How does a small helical protein hold on to a surface where greasy and charged side chains lie side by side? Our site offers valines, a leucine and tyrosines to cover, among acids and bases that are costly to take out of water. It belongs to a probable nicotinate-nucleotide adenylyltransferase from Streptomyces coelicolor.

Here is the target: MGGTFDPIHHGHLVAASEVAAQFQLDEVVFVPTGQPWQKSHRAVSAAEDRYLMTVVATVENPQFSVSRIDIDRGGPTYTVDTLRDLRALNPDADLFFITGADALAQILTWRDSEELFSLAHFIGVTRPGHTLTDAGLPKGGVSLVEVPALAISSTDCRARVAKGDPVWYLVPDGVVRYIDKRHLYRGE

And here is our starting minibinder, 64 residues long: MTPEEERRYDRGMLAKVYEYLLRRDDPAVPRAARMLRELAADPEFAREVEELMAEKERRAAARR

A model of the two together, with the target as the first chain:
Amino acid sequence: MGGTFDPIHHGHLVAASEVAAQFQLDEVVFVPTGQPWQKSHRAVSAAEDRYLMTVVATVENPQFSVSRIDIDRGGPTYTVDTLRDLRALNPDADLFFITGADALAQILTWRDSEELFSLAHFIGVTRPGHTLTDAGLPKGGVSLVEVPALAISSTDCRARVAKGDPVWYLVPDGVVRYIDKRHLYRGE
Amino acid sequence: MTPEEERRYDRGMLAKVYEYLLRRDDPAVPRAARMLRELAADPEFAREVEELMAEKERRAAARR
Repeated sequence: MGGTFDPIHHGHLVAASEVAAQFQLDEVVFVPTGQPWQKSHRAVSAAEDRYLMTVVATVENPQFSVSRIDIDRGGPTYTVDTLRDLRALNPDADLFFITGADALAQILTWRDSEELFSLAHFIGVTRPGHTLTDAGLPKGGVSLVEVPALAISSTDCRARVAKGDPVWYLVPDGVVRYIDKRHLYRGE
Repeated sequence: MTPEEERRYDRGMLAKVYEYLLRRDDPAVPRAARMLRELAADPEFAREVEELMAEKERRAAARR
């Protein structure tokens, strides 16, 4: 599961947990982006803070781990590079890529999109009552999954902190404490 | 929470994070150790941080 995770929140964790249960995954690897310069209209927290917040959010779950492969590669993060690296590190693993169903609908516009389906099976998560089609996507390479969708976004979390509003229950308790200790998002 | 309860929670949470990073030989270990030291208002926690750092050095030495 890739993302900026600025911050990671319960929406991310619920989706990861539900997919792991439905697909009987042995592990969910969270992969924070290295340099999200494609979001140049806002400041993004340092990769090390995003990484540590993701570790804080997942350390209690033995099915969850966090990888530094995108952070350590440097430069812009592309999903094809993430999957190439994960495949190289785990040659015998079955790889599943978890993303929002809206993002998955645009997958044919992603860098090296044809290669993506040779590297992993793609799982699009959607909220109850929301339907996206997989029209034009390779049959058998994509699954759409309805999860308990939470109306939680990292953007809303950052805005709340900037106003002095609480983020309790939107993000894990440890992430609340980390944001406070590191003084993140106060200038937003 | 009281300030004492917050410090206890923060110490417990960061210690779990530090152990996770240490087991993986993670480059974030020095940053996590500094954060634990900032939370330590008493010598016992400072000593715990020093022992975690010493354990990392012992593992690195054993690999050589």

Every structure and every effect on binding is computed rather than measured. Each mutant carries one replacement in the binder and is compared with the current lead, the best design so far.

Glutamate in place of Pro3 leaves predicted binding essentially unchanged. Neither residue, early in the first helix, holds a contact with the target. Elsewhere, binder Asp10 comes to rest against target Lys181, and binder Arg31 pairs with target Glu48, with no net benefit. We keep the starting design.

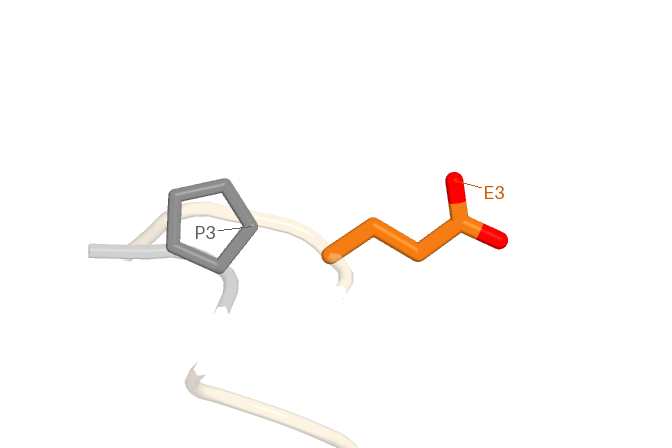
Glutamate in place of Pro3, with the old side chain gray and the new one orange; target residues, blue in close-ups, are too distant to appear here. Dashes in these pictures mark polar contacts in a single prediction; some don't hold up in repeat predictions, and the text doesn't count them.

When you put aspartate in place of Arg31, modelled affinity holds. The arginine, on the second helix, forms a salt bridge with target Asp49 but sits near target Arg182. Aspartate gives up both and approaches target Glu48, another like charge. Attraction and repulsion may roughly cancel, and the current lead stays.

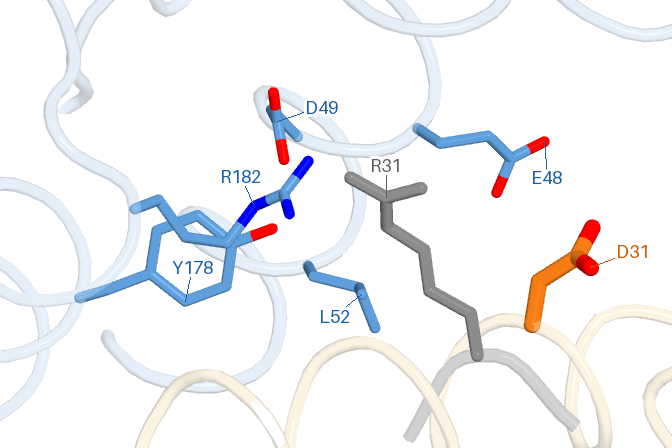
Aspartate in place of Arg31, with target Glu48, Asp49 and Arg182.

With tyrosine in place of Arg24, expected affinity is compromised. The arginine, late in the first helix, only grazes target Ser65 and Val66. The mutant cannot be placed reliably on the target, so there are no new contacts to explain the loss. Arginine stays.

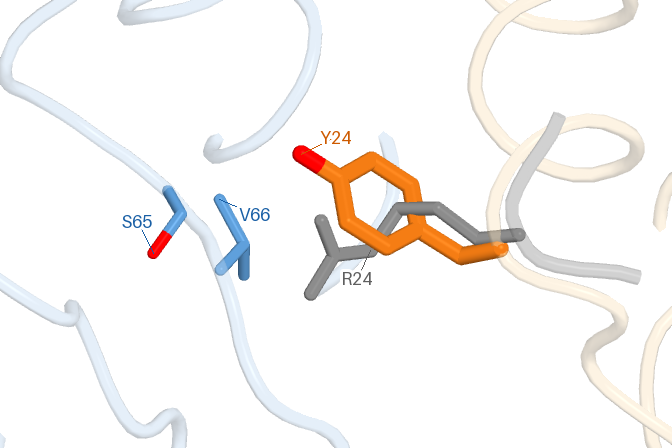
Tyrosine in place of Arg24, with target Ser65 and Val66.

The predicted outcome of leucine in place of Arg11 is an improvement. Neither side chain at this first-helix position keeps in touch with the target, and binder Leu39 actually loses its packing against target Lys181. The contacts do not explain the gain, though leucine might steady the binder's own fold. This mutant becomes the current lead.

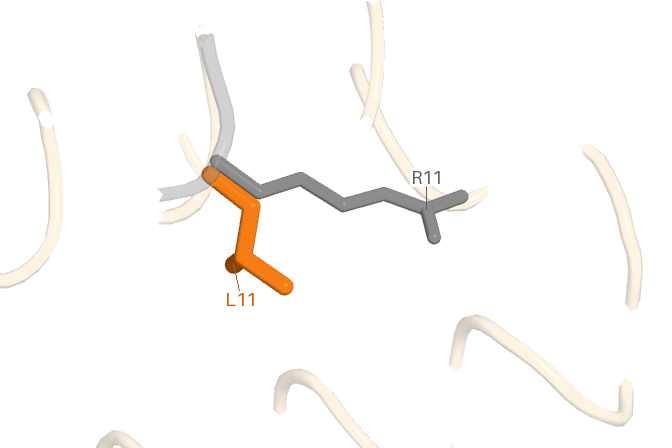
Leucine in place of Arg11, with no target residue near enough to draw.

Isoleucine in place of Leu21 greatly weakens predicted binding. Leucine, on the first helix, lies against target Tyr51, whereas the mutant has no trustworthy bound arrangement. The two side chains are isomers, so shape is the likely issue: isoleucine branches nearer the backbone, which may suit neither the helix nor the fit against the ring. We keep leucine.

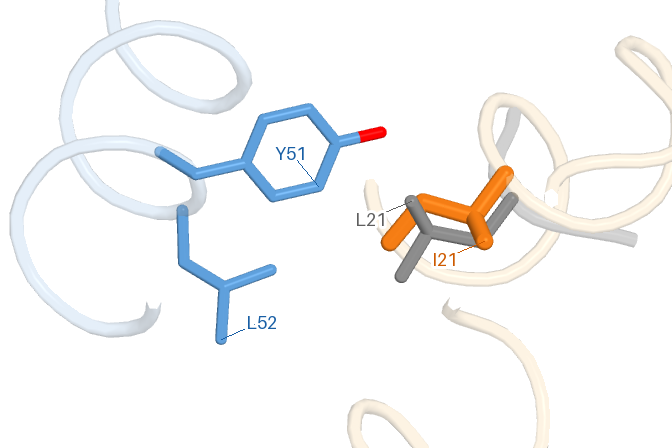
Isoleucine in place of Leu21, with target Tyr51 and Leu52.

When you put arginine in place of Glu57, computed affinity rises. This position is on the third helix and has no lasting target contact before or after. Reversing the charge could alter the binder's internal or long-range electrostatics, but that is conjecture. Arg57 joins Leu11 in the current lead.

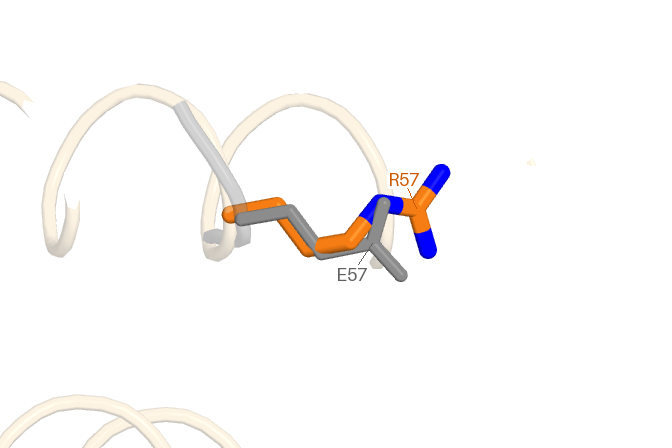
Arginine in place of Glu57, with no target residue near enough to draw.

With tryptophan in place of Leu39, expected affinity is about unaltered. The leucine, on the second helix, now just brushes target Lys181, while the indole lies against both that lysine and target Tyr178. Meanwhile binder Asp10 gains packing against target Arg177 but loses its salt bridge to the lysine. It looks like an even trade, and we leave it behind.

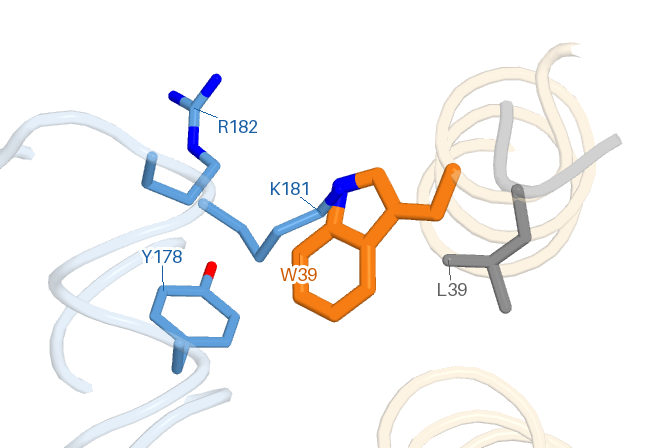
Tryptophan in place of Leu39, with target Tyr178, Lys181 and Arg182.

The modelled outcome of leucine in place of Lys16 is a loss. From the first helix, lysine lies along target Val59 and Glu60 and pairs with the glutamate's charge. Leucine keeps the packing but cannot make the salt bridge, and binder Met35 also slips off target Arg182. Nonpolar contact alone seems insufficient here, so lysine stays.

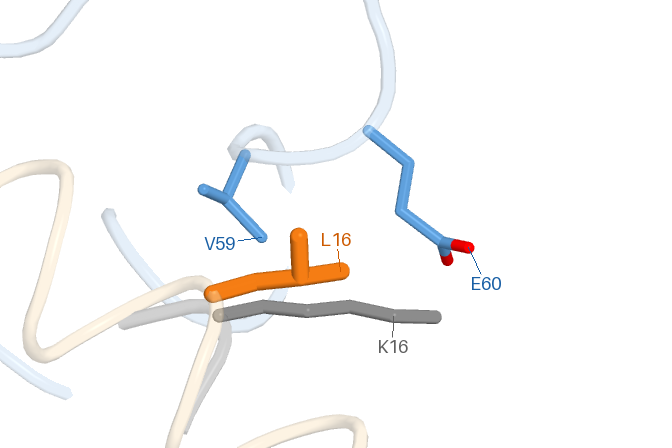
Leucine in place of Lys16, with target Val59 and Glu60.

Arginine in place of Glu6 weakens predicted binding. This first-helix glutamate rests against target Arg177 and forms a salt bridge with it. The replacement loses both interactions and sets two positive charges close together, a plausible reason for the decline. We keep glutamate.

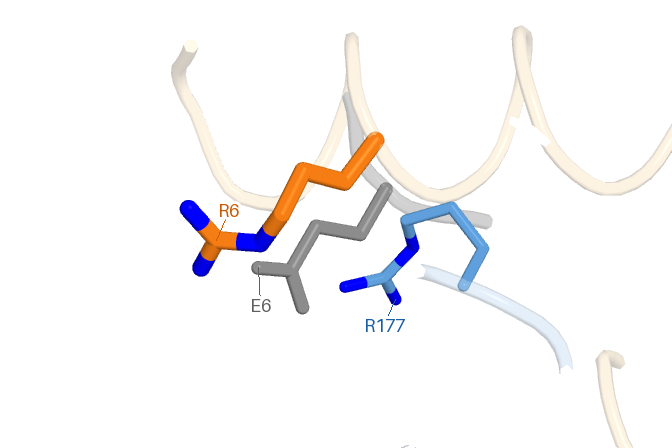
Arginine in place of Glu6, with target Arg177.

When you put phenylalanine in place of Leu39, computed affinity falls. The ring presses on target Lys181, which leucine hardly reaches, but it lacks tryptophan's contact with target Tyr178. Binder Met13 and Met35 also lose their packing against target Gly174 and Arg182, respectively. Those losses may outweigh the local gain, and leucine remains.

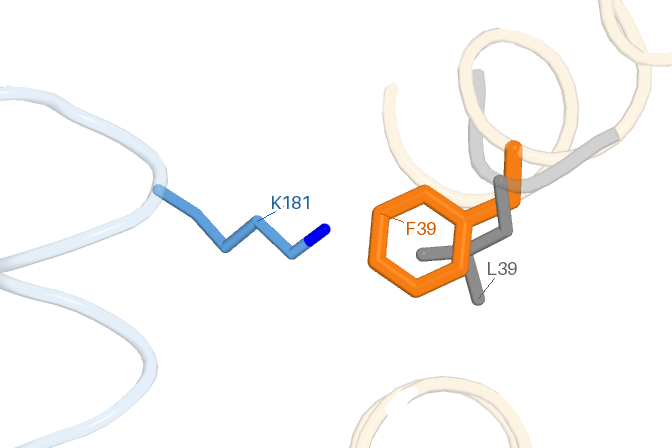
Phenylalanine in place of Leu39, with target Lys181.

With tryptophan in place of Asp10, expected affinity is compromised. In the current lead, this first-helix aspartate pairs with both target Arg177 and Lys181, and also lies against the lysine. Tryptophan spreads over target Gly174, Arg177, Tyr178 and Lys181, but both salt bridges go. Binder Tyr9 and Met13 stop packing against target Gly174, and binder Met35 leaves target Arg182. Broader coverage apparently cannot repay all that, so aspartate stays.

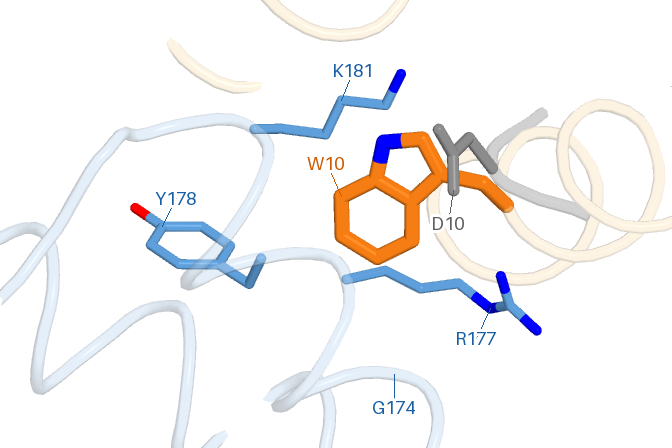
Tryptophan in place of Asp10, with target Gly174, Arg177, Tyr178 and Lys181.

The predicted outcome of arginine in place of Tyr9 is a heavy loss. The tyrosine, on the first helix, covers target Asp173, Gly174 and Arg177 and hydrogen-bonds to the glycine's backbone. Glycine has no side chain, so a flat ring can come close. Arginine keeps none of this and brings its charge near target Arg177, probably compounding the damage. We keep tyrosine.

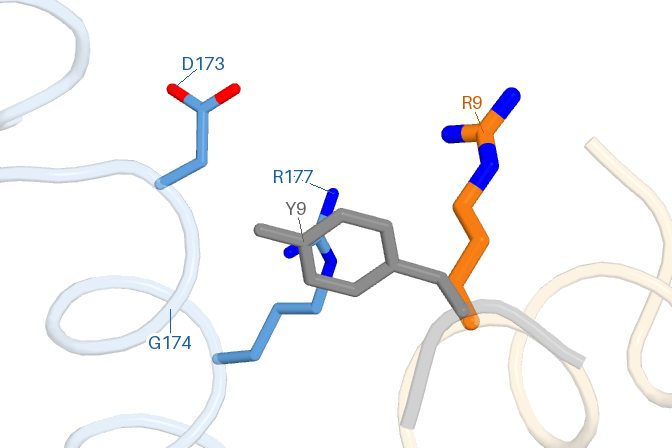
Arginine in place of Tyr9, with target Asp173, Gly174 and Arg177.

Methionine in place of Arg31 leaves modelled binding much the same. In the current lead, arginine lies against target Glu48 and Leu52, pairs with target Asp49 and sits near the like charge of target Arg182. Methionine, being neutral, simply rests against target Leu52 and Arg182. Again, removing an attraction together with a repulsion may be a wash. The current lead stands.

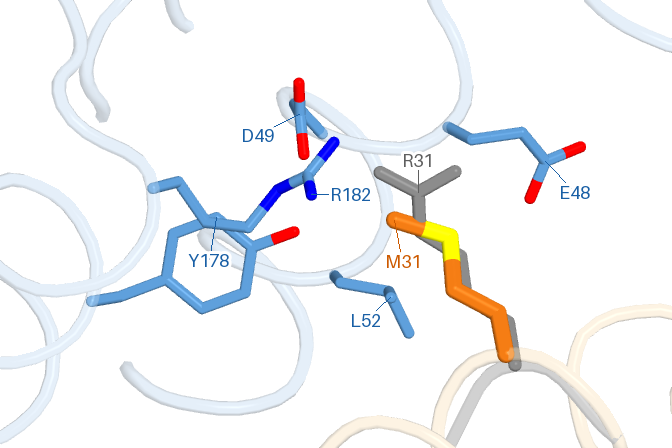
Methionine in place of Arg31, with target Glu48, Asp49, Leu52 and Arg182.

When you put valine in place of Ala32, predicted affinity rises. Alanine, on the second helix, makes no persistent target contact, while valine reaches target Leu52. The two extra methyl groups probably bury more nonpolar surface, and the other contacts survive. We carry Val32 into the current lead.

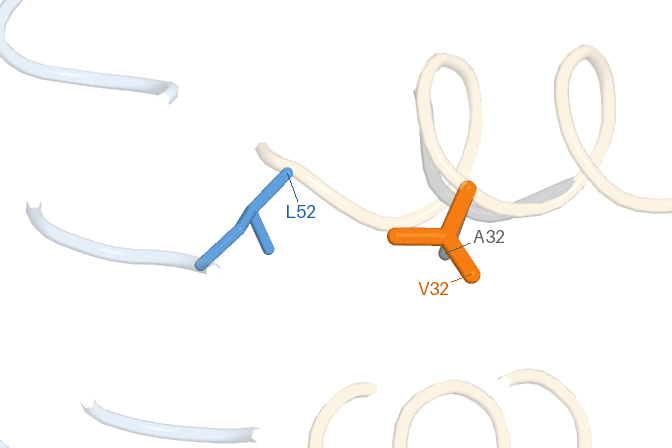
Valine in place of Ala32, with target Leu52.

With arginine in place of Ala28, expected affinity is severely compromised. This second-helix alanine lightly touches target Glu48, Tyr51, Leu52 and Arg68. The mutant's placement on the target is too uncertain to interpret, but a long, charged side chain may simply lack room among those neighbours. Alanine stays.

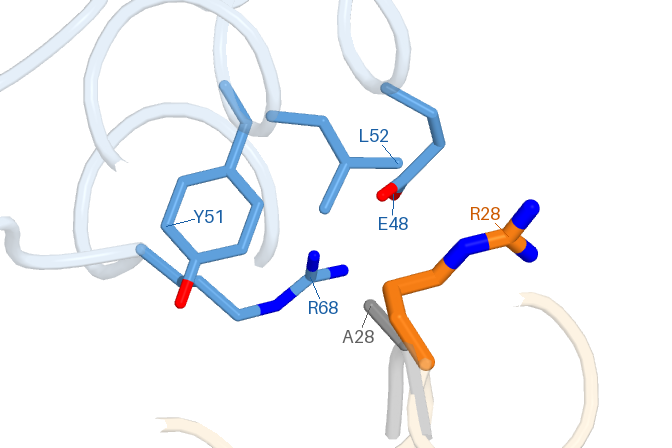
Arginine in place of Ala28, with target Glu48, Tyr51, Leu52 and Arg68.

The computed outcome of tryptophan in place of Asp26 is a large loss. From the loop between the first two helices, aspartate touches and hydrogen-bonds to target Tyr51 and forms a salt bridge with target Arg68. Tryptophan holds no stable contact, and the disturbance spreads. Binder Pro27 leaves target Arg68, binder Met13 leaves target Gly174, and binder Met35 picks up target Glu48. Binder Arg31 switches its salt bridge from target Asp49 to Glu48 and nears target Arg68. The small acid seems to help position this end of the binder, and we keep it.

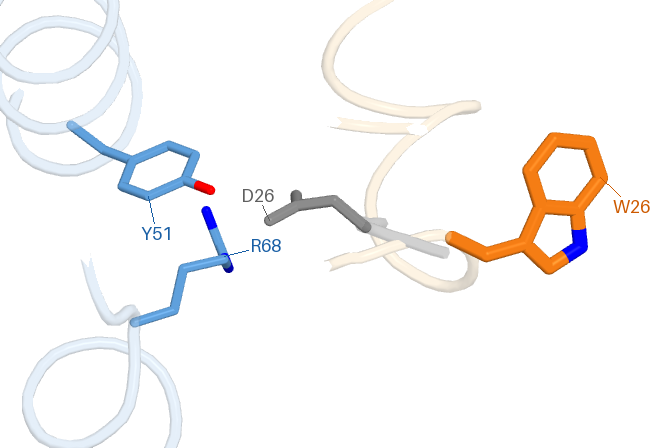
Tryptophan in place of Asp26, with target Tyr51 and Arg68.

Asparagine in place of Asp26 weakens predicted binding. The amide is nearly the same size and preserves both the packing and the hydrogen bond with target Tyr51. Only the salt bridge to target Arg68 disappears, which suggests that the charge itself matters. Aspartate stays.

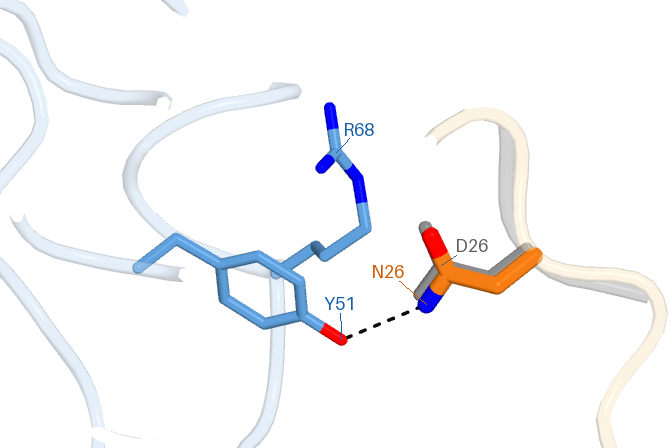
Asparagine in place of Asp26, with target Tyr51 and Arg68.

The best design in this series therefore combines leucine in place of Arg11, valine in place of Ala32 and arginine in place of Glu57. It ranks far above the start in predicted binding, and its interface is modelled with confidence.

Here is its sequence: MTPEEERRYDLGMLAKVYEYLLRRDDPAVPRVARMLRELAADPEFAREVEELMAEKRRRAAARR

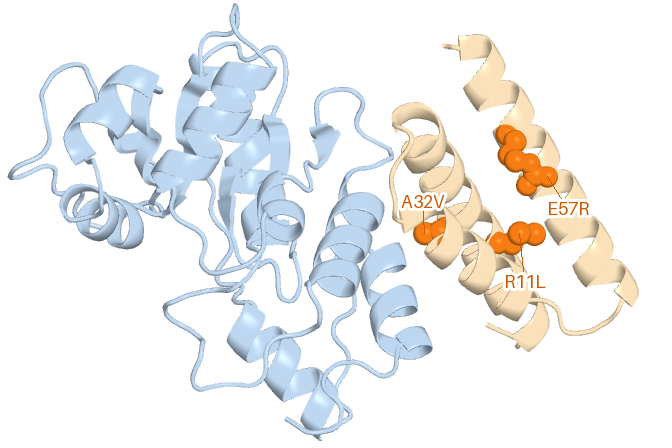
The whole final complex, with the target pale blue, the binder pale orange and the side chains that differ from the start as orange spheres.

So what does this target want? The predictions favor matched charges: acids at binder positions 6 and 10 for target Arg177, the latter also reaching Lys181, aspartate at 26 for target Arg68 and Tyr51, and lysine at 16 for target Glu60. They also favor closely fitted shapes: tyrosine at 9 over target Gly174, leucine at 21 against target Tyr51, a small residue at 28, and valine at 32 against target Leu52. Binder Met13, Val17, Tyr20, Pro27 and Met35 supply further packing, though no mutant tests them. Away from the interface, binder Leu11 and Arg57 are preferred for reasons the contacts do not reveal.

Binder position 31 tolerates basic, acidic and nonpolar side chains, while aromatic bulk at 39 is neutral at best. The predictions argue against removing the paired charges at 6, 10, 16 and 26, facing target Arg177 with another arginine, branching near the backbone at 21, or introducing tyrosine at 24 or large side chains at 10, 26 and 28.